Designing a minibinder against a type III pantothenate kinase

A tyrosine stood on a helix near the end of the target chain, offering both an aromatic face and a hydroxyl that could form hydrogen bonds. Around it lay several leucines and a few charged side chains. The target was the type III pantothenate kinase of Adlercreutzia, or possibly one domain of it, and the binder was a helical protein of 85 residues.

Target sequence: MKMNFSDPTAVGADRVAEMVGAKSTYGAPALVIDLGTSTTFELLDEAGAFRGGIIAPGMKLGAQALARGAAQLAAVELRAPKSLLGRTTAEAMQAGIVMGEVARIDGLIDMIWADCGYTTPVVLVGQHAEAIAALMTHAVTVDQTLALRGLLELYAANTRR

Starting binder: MSEEEKELIEEAREMLEEIEELVDNRGGGGSTDEVYDAFDEVFAVLEKLFEEFKDSDDPELYRKIYRIFRKFFRDMQKFAEQEEQ

A model of the two together, with the target as the first chain:
Amino acid sequence: MKMNFSDPTAVGADRVAEMVGAKSTYGAPALVIDLGTSTTFELLDEAGAFRGGIIAPGMKLGAQALARGAAQLAAVELRAPKSLLGRTTAEAMQAGIVMGEVARIDGLIDMIWADCGYTTPVVLVGQHAEAIAALMTHAVTVDQTLALRGLLELYAANTRR
Amino acid sequence: MSEEEKELIEEAREMLEEIEELVDNRGGGGSTDEVYDAFDEVFAVLEKLFEEFKDSDDPELYRKIYRIFRKFFRDMQKFAEQEEQ
Repeated sequence: MKMNFSDPTAVGADRVAEMVGAKSTYGAPALVIDLGTSTTFELLDEAGAFRGGIIAPGMKLGAQALARGAAQLAAVELRAPKSLLGRTTAEAMQAGIVMGEVARIDGLIDMIWADCGYTTPVVLVGQHAEAIAALMTHAVTVDQTLALRGLLELYAANTRR
Repeated sequence: MSEEEKELIEEAREMLEEIEELVDNRGGGGSTDEVYDAFDEVFAVLEKLFEEFKDSDDPELYRKIYRIFRKFFRDMQKFAEQEEQ
């Protein structure tokens, strides 16, 4: 697959690398979810074309927003809560941030599949991917070398060698 | 992260800096083939680095390797866009 490196988005090259890696490893269609500064969803459609995506704030960004927006709130660790409903402010924030992310990802997968009319393999990458995958309803594959393999494939496809 | 992996990362970084200088000095007589040959040399280092990494569980190593791969690709993309104009 030959990709245009002139994507005008702030994360264009990273998205291309992930899509190339996903196509070469998992085929088409595929859904790639990247847990970073933003949480992004990228759909590789049945024809192997990049259909589009979703960008949401990542968990760290959400935690920072709560801390800034409510000056009395302390920073919280990003890990699974012991119970869904917190008994302290910190527990409530942790639950909202972490389980909210899990629920958002599971729900958006369903919405994406409904919109495109088919299901896909789902590949999860990025910070906390294994912990989030363990909490999700959907079965996903965590593949932390996805973007690196995509970059290697892009170079091989475009080299004069 | 092993010392060998640290050395490979630093080698790749230094080679990319040399390419930036080579590209900047092309008005003085450098060739497009020289630049692509230099990128091929960086790529060989990056392939070696990936082979050392792919079975690793070290998240700090992933972050550093990913950053150097991204820089490599951005530099090559920028050079390729220049050649198309």

Every structure and every effect on binding described here is a computed estimate, and none was measured. Each candidate carried one mutation and was compared with the incumbent, the best design up to that point. At first this was the starting binder, which could not be placed on the target with confidence.

The first candidate, I65W, was computed to be negative for binding. It replaced a branched aliphatic side chain on the binder's third helix with the largest aromatic one. Neither version had a reliable position on the target, so contacts could not explain the decline.

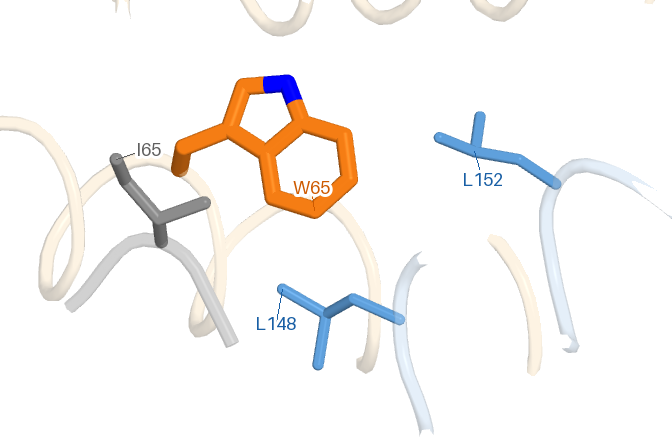
I65W beside target Leu148 and Leu152, with the old side chain in gray, the new one in orange and target residues in blue. These views use one predicted model apiece and draw its polar contacts as dashes; the text follows the consensus of the predictions, so the two can differ.

The D33W variant's predicted affinity decreased. The binder's second helix gave up a negative charge for a bulky ring system, but the complex remained uncertain and the cause could not be traced.

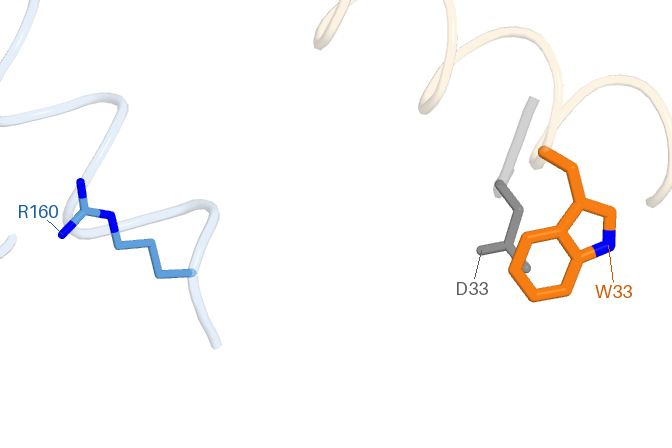
D33W near target Arg160.

F69Y was predicted to reduce affinity relative to the incumbent. It added only a hydroxyl to a ring on the third helix. Such a group is costly to bury without a hydrogen-bonding partner, although with neither version securely docked, that explanation was only a possibility.

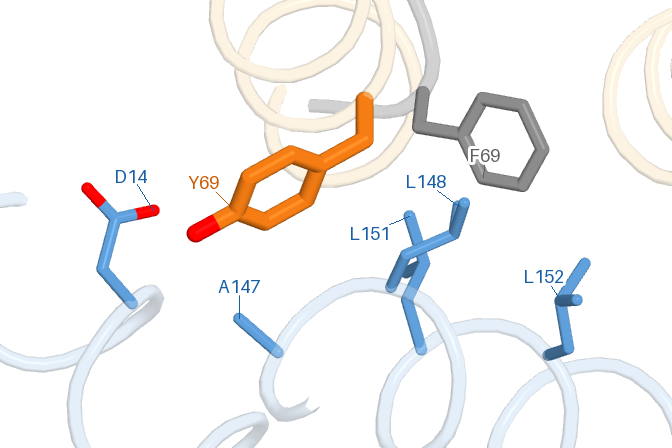
F69Y with target Asp14, Ala147, Leu148, Leu151 and Leu152.

In silico, the D37A variant's affinity was on par with the incumbent's. The mutation trimmed an acidic side chain on the second helix to a methyl group, which made no consistent contact with the target. The starting binder was kept.

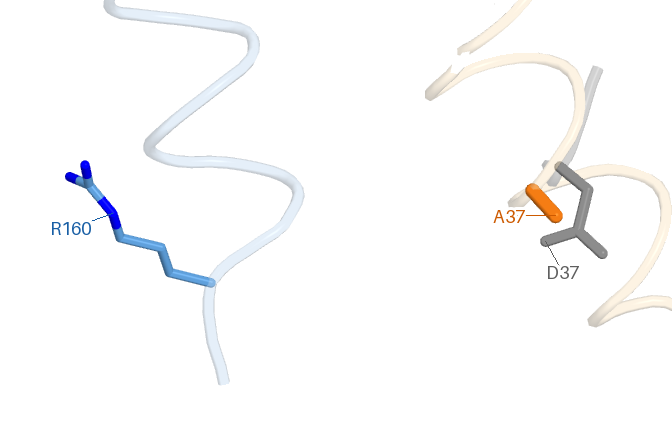
D37A near target Arg160.

Computationally, the binder carrying F39W bound less favorably than the incumbent. Enlarging this ring on the second helix left the placement as uncertain as before, with no dependable contacts to interpret.

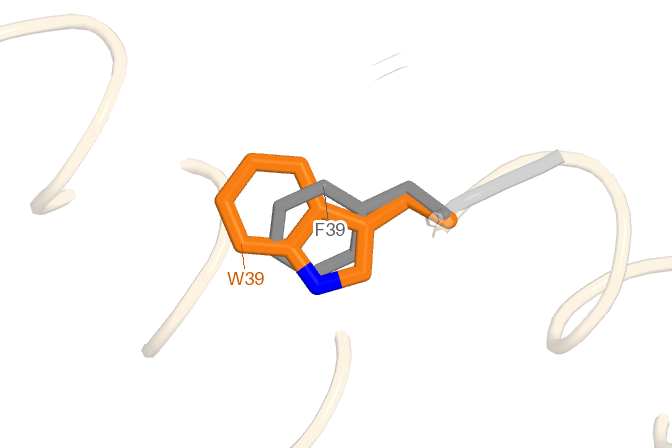
F39W, with the old binder laid onto the new pose and no target residue close enough to draw.

Adding F53V was expected to make little difference to binding. A ring late in the second helix became a small branched side chain, and the binder still had no settled position. This tie said little about what the position would need in a well-formed interface, and Phe53 stayed.

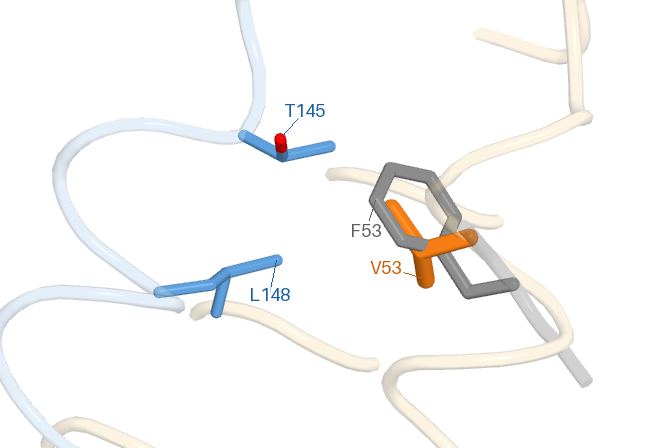
F53V beside target Thr145 and Leu148.

M76F was computed to be strongly positive for binding. With methionine at this position on the third helix, the binder had no trustworthy placement. With phenylalanine it docked, and the new ring lay against the target's Tyr155, Asn158 and Thr159, where the helix gave way to the tail of the chain. A flat, rigid ring probably suited this surface better than flexible methionine, offering a broad face with less motion to lose on binding. The candidate became the incumbent.

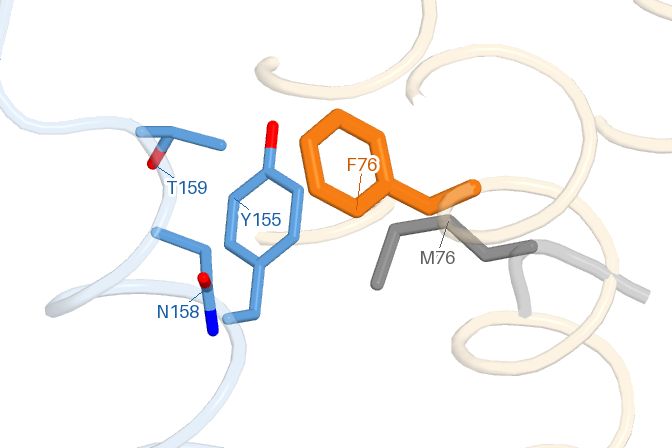
M76F with target Tyr155, Asn158 and Thr159.

With F39L added, predicted affinity increased. On the second helix, both the old phenylalanine and the new leucine rested against target Tyr155. The gains appeared on the third helix, where the binder's Phe73 now reached target Met3 and its Phe76 reached target Phe5. The smaller side chain may have let the helices settle closer to the start of the target chain. That reading also fitted the earlier decline with the larger tryptophan, though that was tested in the starting binder. The new incumbent carried M76F and F39L.

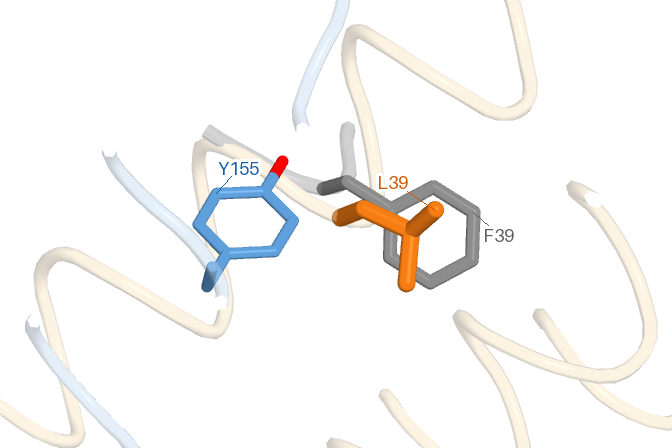
F39L beside target Tyr155.

R63Q was predicted to reduce affinity sharply. Neither arginine nor glutamine at this third-helix position held a lasting contact with the target, yet the binder's Phe73 lost target Met3 and its Phe76 lost target Phe5. The effect seemed indirect, perhaps a shift in the bundle after the charge was removed, but the contacts did not reveal how it arose.

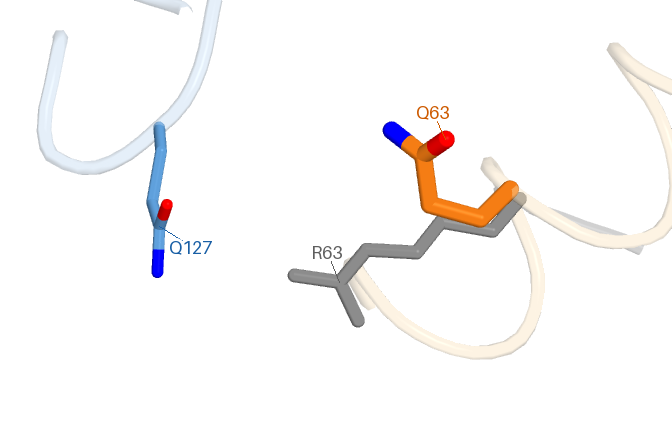
R63Q near target Gln127.

In silico, the D55G variant's affinity fell far below the incumbent's. This position lay in the loop between the binder's second and third helices, and neither residue engaged the target consistently. Again the contacts with target Met3 and Phe5 disappeared. Glycine allows a backbone much more freedom, so it may have loosened the turn that kept the two helices aligned.

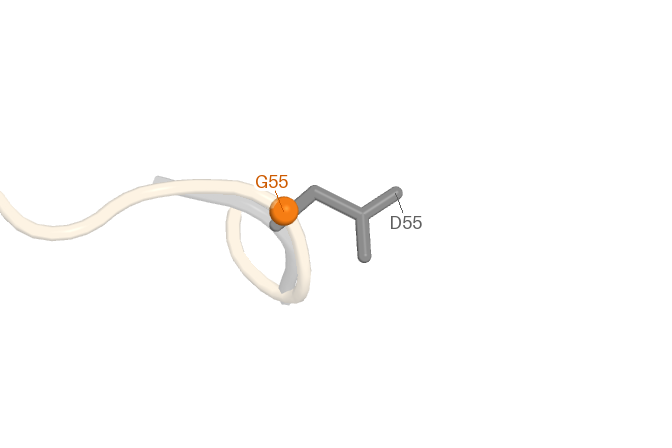
D55G in a binder loop, with no target residue close enough to draw.

Computationally, the binder carrying I65F bound far less favorably than the incumbent. Ile65 had nestled against target Leu148, whereas with phenylalanine the binder could no longer be placed reliably. Together with the earlier tryptophan, this suggested a space suited to a compact aliphatic side chain and too tight for a ring.

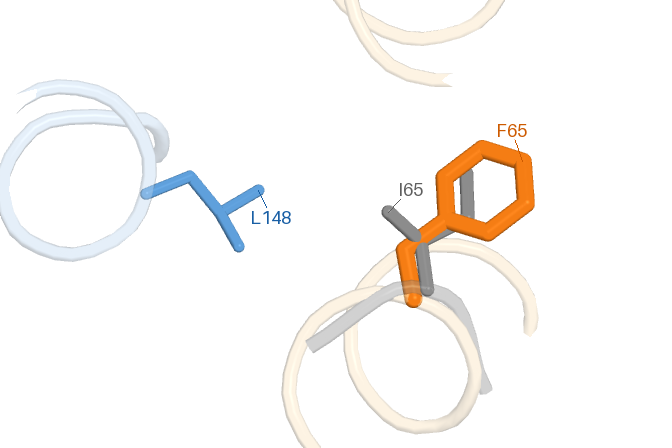
I65F beside target Leu148.

Introducing F73L was expected to make binding much weaker. The binder's Phe73, on the third helix, had touched target Met3, Leu151 and Leu154, linking the beginning of the target chain to its last helix. With leucine, the docking became uncertain. Leucine is also hydrophobic, so the likely problem was its shorter reach and lack of a flat face. The same exchange that helped at position 39 thus had the opposite result here.

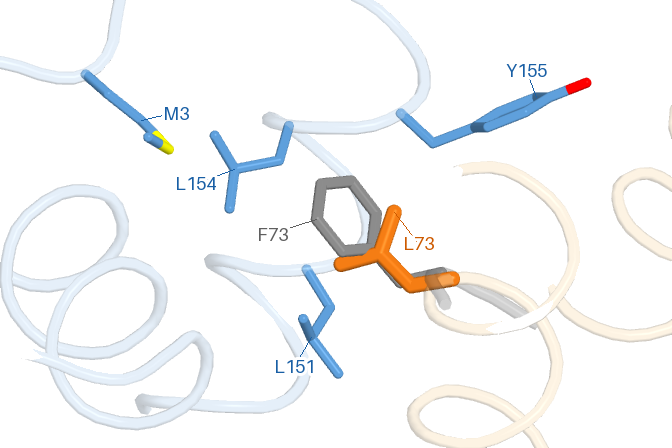
F73L with target Met3, Leu151, Leu154 and Tyr155.

Y66E was computed to be strongly negative for binding. The binder's Tyr66, also on the third helix, had formed a hydrogen bond with target Asp14 while lying against that residue, Ala147, Leu148 and Leu151. Glutamate kept only Leu148. Other contacts went too, as the binder's Ile65 left Leu148, Arg70 left Leu151 and Phe76 left Thr159. Tyrosine had apparently met two needs, covering a nonpolar patch and supplying a hydroxyl to the acid at its edge. Glutamate was poorly suited to either, and its charge probably repelled Asp14.

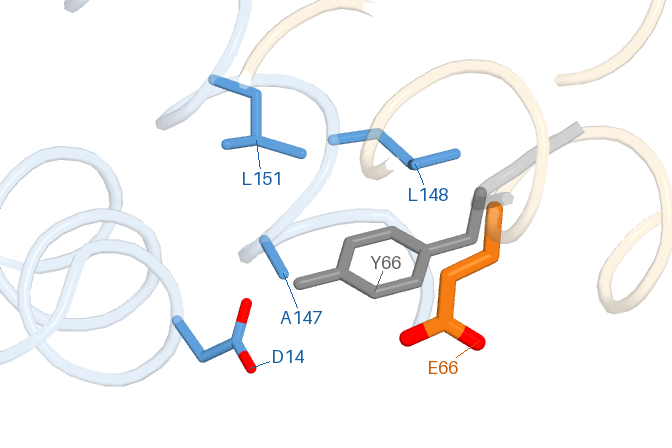
Y66E with target Asp14, Ala147, Leu148 and Leu151.

The Y62I variant's modelled affinity decreased. Near the start of the binder's third helix, Tyr62 had sat firmly against target Leu148, while isoleucine only grazed Gln144, Thr145 and Leu148. Light touches on several neighbors seemed a poor substitute for a ring covering the leucine.

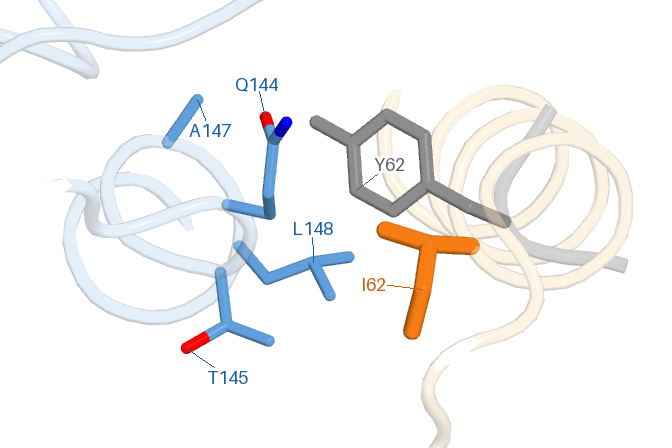
Y62I with target Gln144, Thr145, Ala147 and Leu148.

F76Q was predicted to reduce affinity greatly. The binder's Phe76 had spanned target Phe5, Tyr155, Asn158 and Thr159. Glutamine stayed against Tyr155 and gained a hydrogen bond to its backbone, but it lost the other partners, and the binder's Phe73 parted from target Met3. The new bond evidently did not make up for the missing ring. Since methionine had also fared much worse than phenylalanine, aromatic shape appeared to matter beyond hydrophobicity alone.

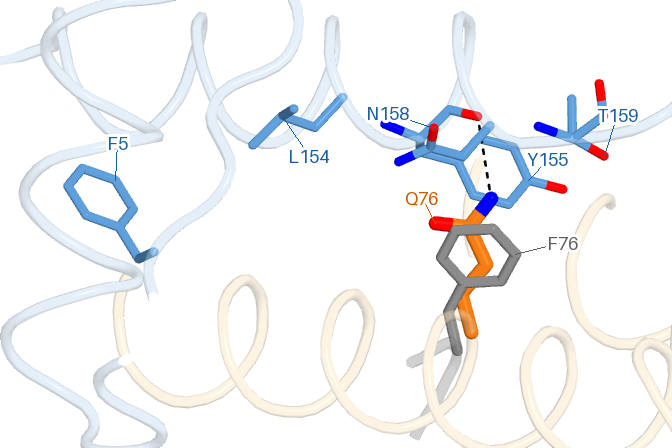
F76Q with target Phe5, Leu154, Tyr155, Asn158 and Thr159.

In silico, the F72M variant's affinity declined steeply relative to the incumbent's. Phe72, on the binder's third helix, had pressed against target Tyr155, and with methionine the complex lost its well-defined arrangement. As at position 76, a flexible chain seemed unable to stand in for a ring beside this tyrosine.

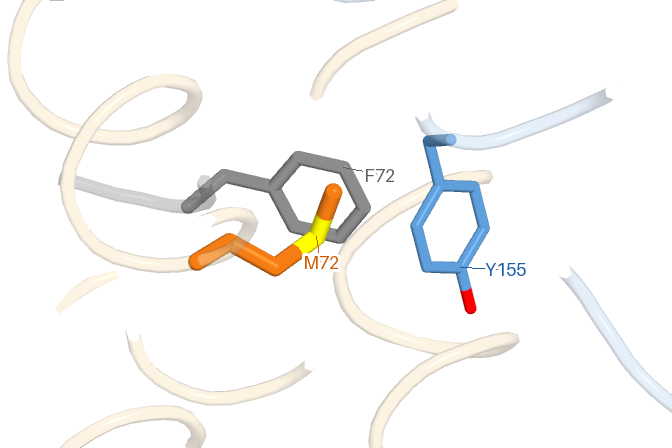
F72M beside target Tyr155.

The best design overall was the starting binder with M76F and F39L. It was predicted to bind far better than the start, and its interface was modelled with confidence.

Final binder: MSEEEKELIEEAREMLEEIEELVDNRGGGGSTDEVYDALDEVFAVLEKLFEEFKDSDDPELYRKIYRIFRKFFRDFQKFAEQEEQ

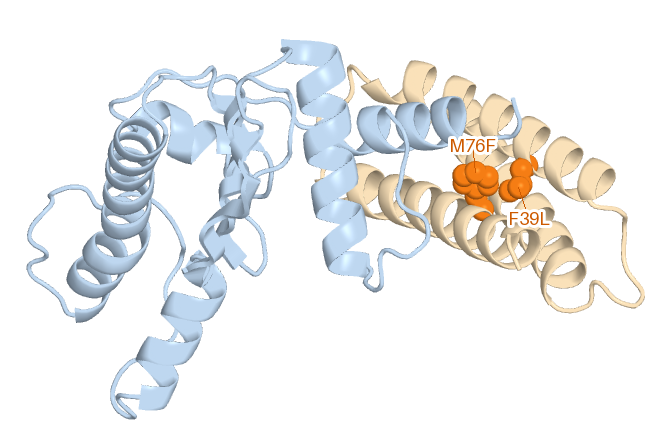
The final complex, with the target in pale blue, the binder in pale orange and the side chains that differ from the start as orange spheres.

Taken together, the predictions favored a binder that laid two helices along the target's last helix and surrounded Tyr155. The binder's Leu39, Phe43, Phe72 and Phe76 all met that tyrosine, and Asp40 formed hydrogen bonds with it. Phenylalanine was preferred at positions 72, 73 and 76, with the last two also reaching target Met3 and Phe5, while position 39 did best with the smaller leucine. The target's Leu148, Leu151 and Leu152 formed a second nonpolar patch, covered by the binder's Phe43, Phe50, Phe53, Tyr62, Ile65, Tyr66 and Phe69. Here the models favored a ring at 62, a compact aliphatic side chain at 65 and, at 66, a tyrosine able to hydrogen bond with target Asp14.

Opposite charges lined the edges. The binder's Arg70 formed a salt bridge with target Asp14, and its Asp33, Asp37 and Asp40 did so with target Arg160, although none of these pairings was tested once the binder had docked. The predictions argued against extra bulk at 39 and 65, smaller or more flexible replacements for the rings at 62, 72, 73 and 76, and an acid facing Asp14. More tentatively, they argued against a hydroxyl at 69. They also favored keeping the binder's Asp55 and Arg63, which mattered despite having no stable contact with the target.